The target is the ChrR-like cupin domain-containing protein from Pseudarthrobacter.

Target sequence: MRKPELEFHEPIVGWQKTNGDAEHGIWEQILAADPLSGDSTLLQRYEPGADTIASGVIVHDYWEEVMILSGELTDVTLGKTFTAGMYACRPPGMRHGPYLSGAGCSMLVVVRPSPEPGANGHLRP

Starting minibinder sequence: NKLTKKEFERKLKKLYAELKYLQDALEAQKKEDPGDYEKIHMFKRGINKAMVAIVLLQRRYKNQ

Predicted structure:
Amino acid sequence: MRKPELEFHEPIVGWQKTNGDAEHGIWEQILAADPLSGDSTLLQRYEPGADTIASGVIVHDYWEEVMILSGELTDVTLGKTFTAGMYACRPPGMRHGPYLSGAGCSMLVVVRPSPEPGANGHLRP
Amino acid sequence: NKLTKKEFERKLKKLYAELKYLQDALEAQKKEDPGDYEKIHMFKRGINKAMVAIVLLQRRYKNQ
């Protein structure tokens, strides 16, 4: 099963709060998903002042690509602020965040399953 | 507010049954009248809504 075939349309699934009582003001709108593979595309929105500081550094076992569509997102660990038009490609195991957004932001997020979970990386040259 | 395992499984089974119904309806519509753009895309959007609802149910159960 794969994400469905869709032409341009208005999203019909509403915004959902992200999970976790410590992450107020962070919302997701899933645009398309395959529940079997985990392949999904979603919008993510931070209200002004929202942050994920209580969650700490984030690590996940899937690929994540992110385009900032509007506003700003600050990585607290790096001390850097990213703005609209910037792009991130996060492989499984990449440590990132936590984040905060003083002015708020919106992002397009693509989640792609990893065909093989991250292993200890002894790459042969 | 919390879902029991039985409630989760019942809701999940219902959503997969709805998804199957919509997939079958789309295929029947394509055979009956492939030129009915509005109906075909209505079924495609319904399939997407059902797939997203499954993801949301799984997240709710996992994170409660």
């Amino acid at each position: 099963m794969r994400k469905p075939e869709l032409e341009f349309h208005e999203p019909i699934v509403g915004w959902q709060k992200t999970n976790g009582d410590a992450e107020h003001g962070i919302w997701e709108q899933i645009l398309a998903a395959d529940p079997l593979s985990g392949d999904s595309t979603l919008l993510q929105r931070y209200e002004p002042g929202a942050d994920t500081i209580a969650s700490g550094v984030i690590v996940h076992d899937y690929w994540e690509e992110v385009m900032i569509l509007s506003g700003e997102l600050t990585d607290v660990t790096l001390g850097k602020t990213f703005t609209a038009g910037m792009y991130a490609c996060r492989p499984p195991g990449m440590r990132h965040g936590p984040y905060l957004s003083g002015a708020g932001c919106s992002m397009l997020v693509v989640v792609r399953p990893s065909p093989e979970p991250g292993a200890n990386g002894h790459l042969r040259p | 507010n919390k879902l029991t395992k039985k409630e989760f499984e019942r809701k999940l089974k219902k959503l997969y049954a709805e998804l199957k119904y919509l997939q079958d309806a789309l295929e029947a519509q394509k055979k009956e009248d492939p030129g009915d753009y509005e109906k075909i895309h209505m079924f495609k959007r319904g399939i997407n809504k059902a797939m997203v609802a499954i993801v949301l149910l799984q997240r709710r159960y996992k994170n409660q």

Every structure and every shift in binding described here is a prediction, not a measurement.

## Round 1

The p.Leu19Tyr/p.Lys44Val/p.Met51Ile/p.Gln58Phe variant, modelled with the target, seems a far weaker binder than the starting design, our template (the best design so far). In the template, Lys44 forms a salt bridge with target Glu5, and Met51 lies against target Met1, Pro4 and Pro35. Disturbing either could be costly, but the variant cannot be placed reliably.

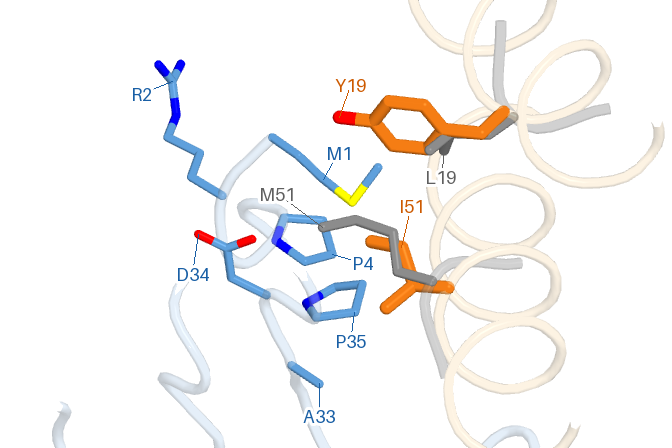
Substitutions p.Met51Ile/p.Leu19Tyr near target Met1, Pro4 and Pro35, with old side chains gray, new ones orange and target residues blue. These views use one predicted model apiece and draw its polar contacts as dashes; the text goes by what most predictions agree on, which may be fewer bonds.

## Round 2

The p.Tyr16Leu/p.Tyr37Asn/p.Lys49Tyr/p.Met51Ile variant's predicted affinity falls sharply, and no dependable complex emerges. The binder gives up Lys49, which rests on target Ile12, and again trades flexible Met51 for branched isoleucine, a shared but unproven suspect.

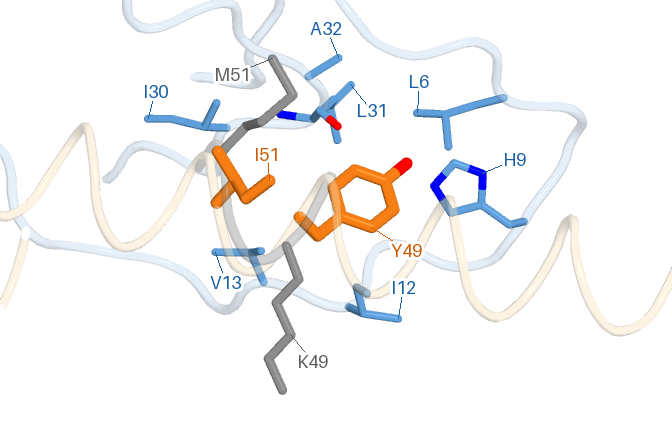
Substitutions p.Met51Ile/p.Lys49Tyr, overlaid on the template's pose, near target Leu6, Ile12 and Ile30.

## Round 3

Applied to the template, p.Tyr37Arg/p.Arg59Tyr is predicted to yield a looser binder. Binder Tyr37 only grazes target Glu7, whereas binder Arg59 pairs with target Glu28. The new geometry is uncertain, but neutral tyrosine cannot keep that salt bridge, which may explain the loss.

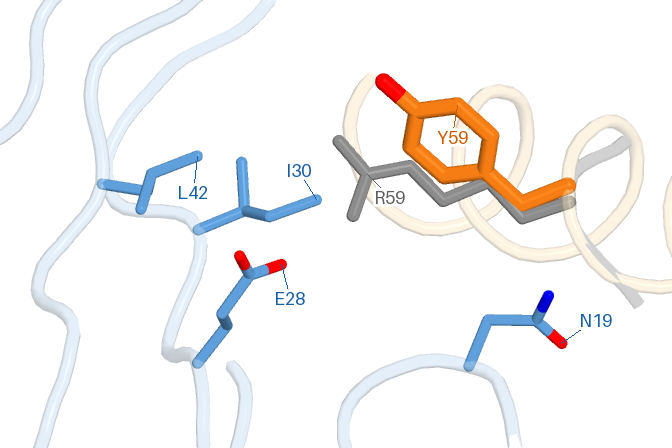
Substitution p.Arg59Tyr near target Asn19, Glu28 and Ile30.

## Round 4

Consider p.Lys44Arg/p.Asn48Met, which improves predicted binding and becomes the template. On the binder's second helix, Arg44 preserves the salt bridge to target Glu5. Binder Met48 loses asparagine's hydrogen bond to the target's Leu31 backbone but adds nonpolar contact with target Ile12 and Ala32. Binder Arg45 also gains hydrogen bonds to the target backbone at Glu10 and Pro11. Neither substitution can take sole credit.

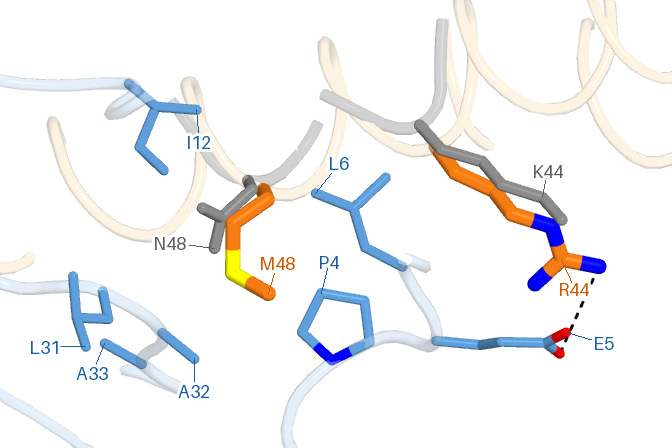
Substitutions p.Asn48Met/p.Lys44Arg near target Glu5, Ile12, Leu31 and Ala32.

## Round 5

Modelled in the complex, p.Tyr37Asn/p.Arg45Lys/p.Val52Trp/p.Ile54Trp appears to bind much more weakly. The template's Val52 nestles among target Ile12, Val13, Ile30 and Ala32, and its Ile54 meets target Pro35. Tryptophans may be too bulky here, though no trustworthy pose confirms this.

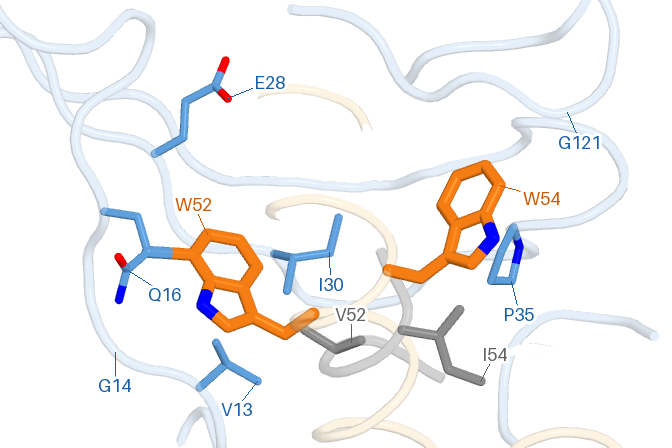
Substitutions p.Val52Trp/p.Ile54Trp near target Val13, Ile30 and Pro35.

## Round 6

The p.His41Phe/p.Asn63Thr variant's computed affinity is roughly maintained. Binder position 41 exchanges target Glu7 for Leu6 and His9, while position 63 leaves target Asn19 and just brushes Pro125. The contacts move without clear benefit, so the template stays.

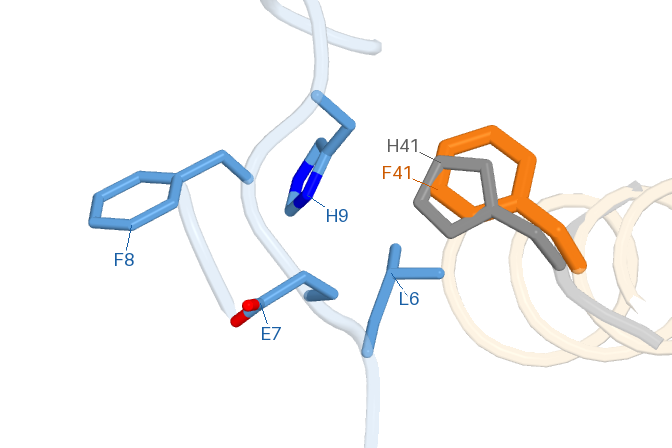
Substitution p.His41Phe near target Leu6, Glu7 and His9.

## Round 7

Introducing p.Arg45Leu/p.Arg59Tyr yields a far looser binder in the prediction, with no settled placement. Leucine's side chain cannot replace binder Arg45's hydrogen bonds to the target backbone, and tyrosine again removes the charge facing target Glu28. These losses plausibly add up.

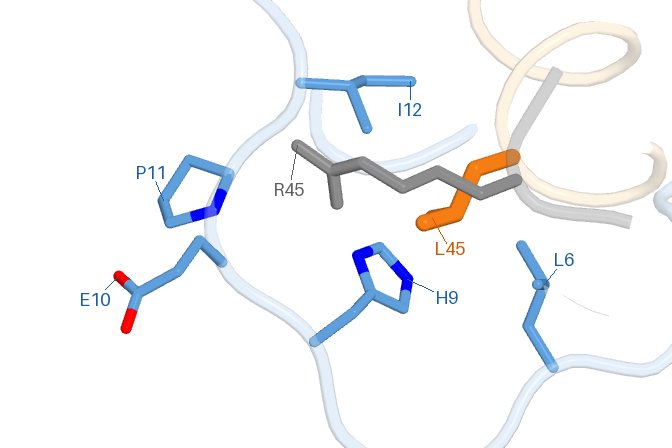
Substitution p.Arg45Leu near target Glu10, Pro11 and Ile12.

## Round 8

Take p.Gln58Met, which is expected to worsen binding greatly. Binder Gln58 has only glancing contact with target Pro35, and the variant's position is unresolved. The contacts do not explain so large an effect.

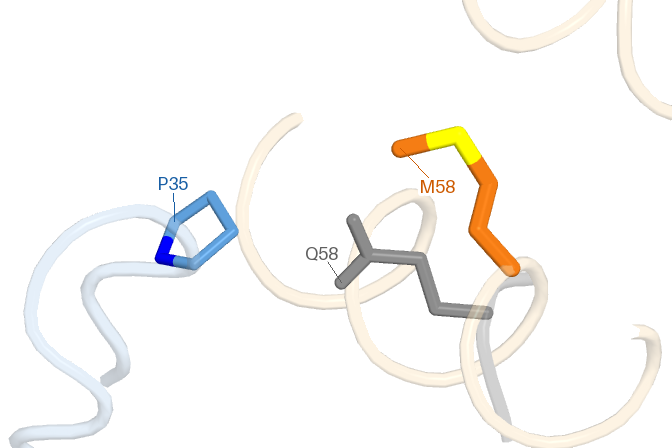
Substitution p.Gln58Met, overlaid on the template's pose, near target Pro35.

## Round 9

The p.Arg44Tyr/p.Arg45Tyr/p.Ile47Met/p.Met51Arg variant, as modelled, looks a far weaker binder. It removes the arginines that hold target Glu5 and the nearby backbone, and puts a charge where binder Met51 meets target Pro4 and Pro35. Any of these could contribute, and no reliable complex distinguishes them.

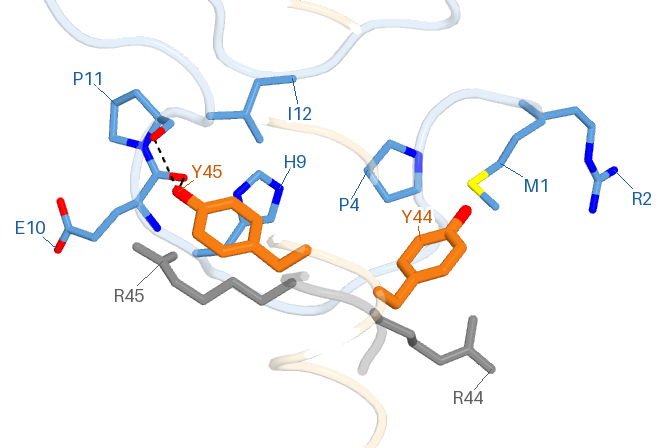
Substitutions p.Arg45Tyr/p.Arg44Tyr near target Pro4, Glu10 and Pro11.

## Round 10

The p.Tyr37Lys variant's predicted affinity holds about level, and the template is kept. Tyrosine's faint contact with target Glu7 disappears, and lysine finds no lasting partner despite its complementary charge. Binder position 37 probably contributes little.

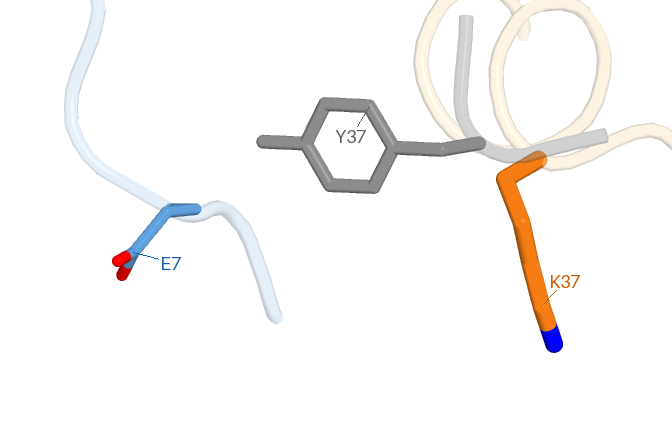
Substitution p.Tyr37Lys near target Glu7.

## Round 11

Applied to the template, p.Ala53Leu yields a tighter predicted binder and is carried forward. Alanine makes no consistent contact, whereas the longer leucine reaches target Val13, probably extending the nonpolar interface. Nearby, binder Lys49 regains target Ile12, while binder Arg45 loses its hydrogen bond to target Pro11.

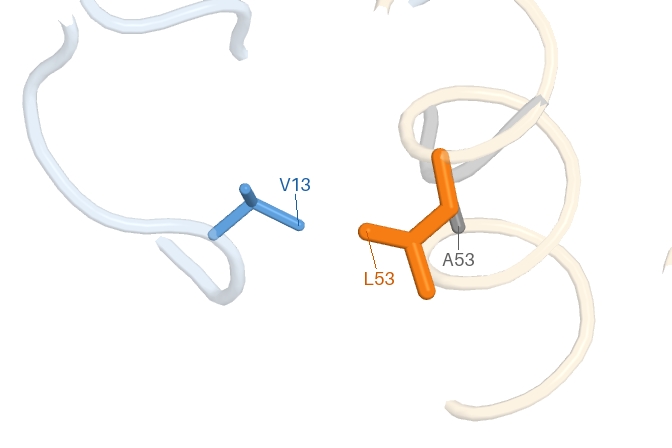
Substitution p.Ala53Leu near target Val13.

## Round 12

Consider p.Leu19Val/p.Lys49Leu/p.Met51Asn/p.Val52Phe, which worsens computed binding. The binder sits differently: its Phe52 spreads across target Ile12, Val13 and the Ile30–Ala33 strand, but its Asn51 loses methionine's hold on target Met1, Pro4, Asp34 and Pro35. Broader contact at one position apparently fails to offset disruption elsewhere.

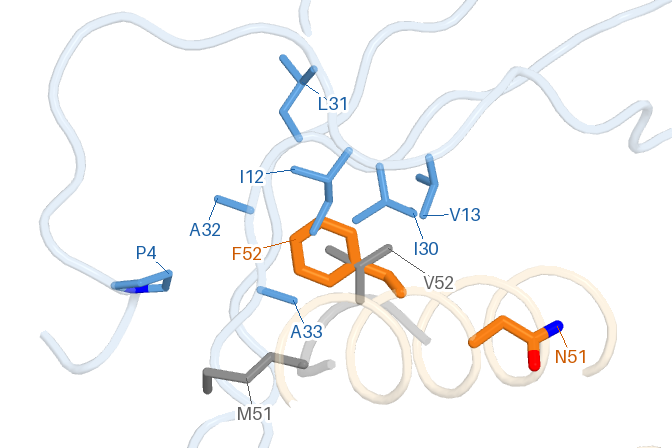
Substitutions p.Val52Phe/p.Met51Asn near target Pro4, Val13 and Ile30.

## Round 13

The modelled p.Ile47Val/p.Val52Tyr/p.Ile54Gly/p.Asn63Trp variant is seemingly a much weaker binder, with no convincing pose. It shrinks the side chains facing target Pro4 and Pro35 and enlarges binder Val52. Glycine also tends to destabilize helices, so several causes are possible.

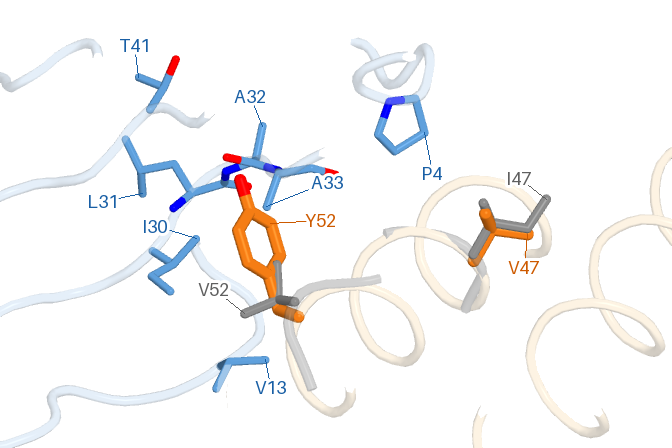
Substitutions p.Val52Tyr/p.Ile47Val, overlaid on the template's pose, near target Pro4, Val13 and Ile30.

## Round 14

The p.Tyr16Trp/p.Arg45Lys variant's affinity is predicted to stay about the same, so it is not adopted. On the binder's first helix, Trp16 covers target Met1, Pro35 and Leu36, where tyrosine only skims the first two. Binder Lys45 touches target Leu6 and Ile12 but lacks arginine's hydrogen bond to target Glu10. Gain and loss may cancel.

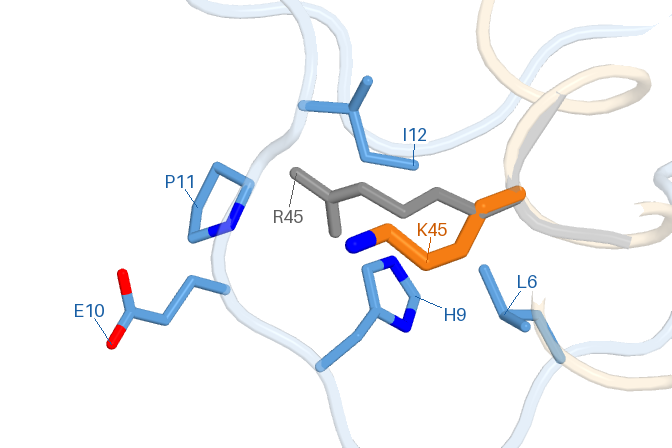
Substitution p.Arg45Lys near target Leu6, Glu10 and Ile12.

## Round 15

Introducing p.Tyr16Trp/p.Met42Glu/p.Arg45Lys/p.Met48Asn is predicted to yield a tighter binder, which becomes the template. Binder Trp16 and Lys45 repeat their round 14 contacts, so the difference points to the other two substitutions. Binder Asn48 restores the hydrogen bond to the target's Leu31 backbone while still touching target Pro4, Leu6 and Ile12. That bond may help in this setting, although round 4 improves without it. Binder Glu42 has no persistent target contact, but an indirect contribution remains possible.

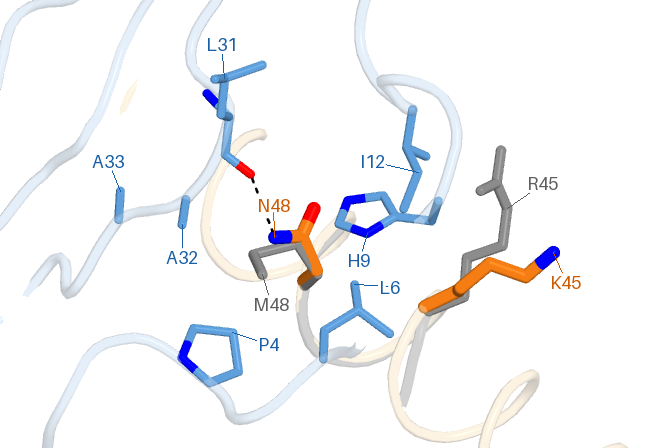
Substitutions p.Met48Asn/p.Arg45Lys near target Leu6, Ile12 and Leu31.

## Round 16

Take p.Trp16Met/p.Ile47Leu, which greatly worsens predicted binding. Binder Met16 keeps target Pro35 and Leu36 but loses Met1, and binder Leu47 loses a marginal contact with target Pro4. The first helix gains other contacts with target Met1 and Arg2, while binder Leu56 leaves target Ile30. This suggests an unfavorable shift in how the binder sits, which either substitution could cause.

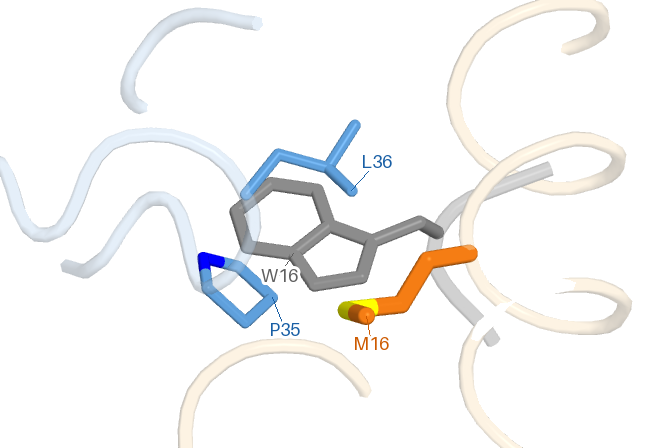
Substitution p.Trp16Met, with the template overlaid on the new pose, near target Pro35 and Leu36.

## Round 17

The p.Trp16Lys/p.Asn48Gln/p.Lys49Ala/p.Met51Gln variant, modelled with the target, seems a far weaker binder. Binder Lys16 loses tryptophan's contacts, and Ala49 scarcely reaches target Ile12. Binder Gln48 hydrogen-bonds to target His9 instead of Leu31, while binder Gln51 bonds to the target backbone at Met1 and Arg2 but loses most of methionine's packing. The new polar bonds apparently do not repay the lost nonpolar contact.

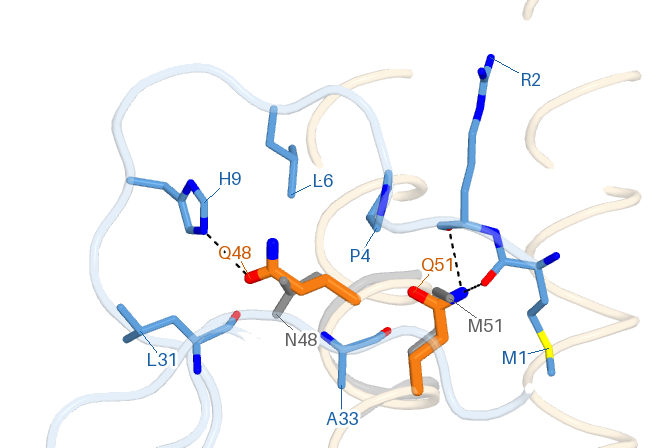
Substitutions p.Asn48Gln/p.Met51Gln near target Met1, Arg2, His9 and Leu31.

## What the predictions favor

The best design overall is that of round 15, which carries p.Tyr16Trp/p.Met42Glu/p.Lys44Arg/p.Arg45Lys/p.Ala53Leu relative to the start. It is predicted to bind far better than the starting design, with a confidently modelled interface.

Final sequence: NKLTKKEFERKLKKLWAELKYLQDALEAQKKEDPGDYEKIHEFRKGINKAMVLIVLLQRRYKNQ

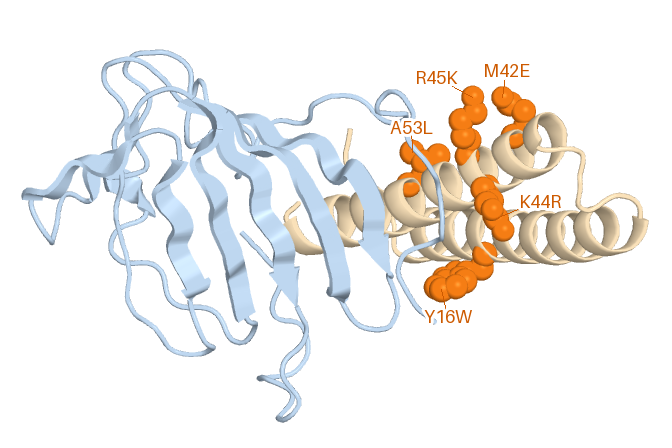
The final complex, with the target pale blue, the binder pale orange and side chains that differ from the start as orange spheres.

The predictions favor a largely nonpolar face on the binder's second helix. Binder Val52, Leu53 and Leu56 cover the target's Val13 and Ile30 patch, and leucine at 53 is the only gain isolated to one substitution. Binder Met51, Ile54 and Val55 gather around target Pro35, joined from the first helix by a large aromatic at position 16.

Polar residues complete the favored interface. Positive charges at binder positions 44 and 59 face target Glu5 and Glu28, long lysine side chains at 45 and 49 lie against target Ile12, and binder Asn48 bonds to the target's Leu31 backbone, though methionine is also accommodated there. Binder positions 37, 41 and 63 tolerate some change.

The predictions disfavor aromatics at binder position 52, replacing Met51, and losing the aromatic at 16 or the charges at 44, 45 and 59, although each warning rests on combined substitutions. They also disfavor methinine-like nonpolar replacement of Gln58, judging by p.Gln58Met alone, even though that binder residue hardly meets the target.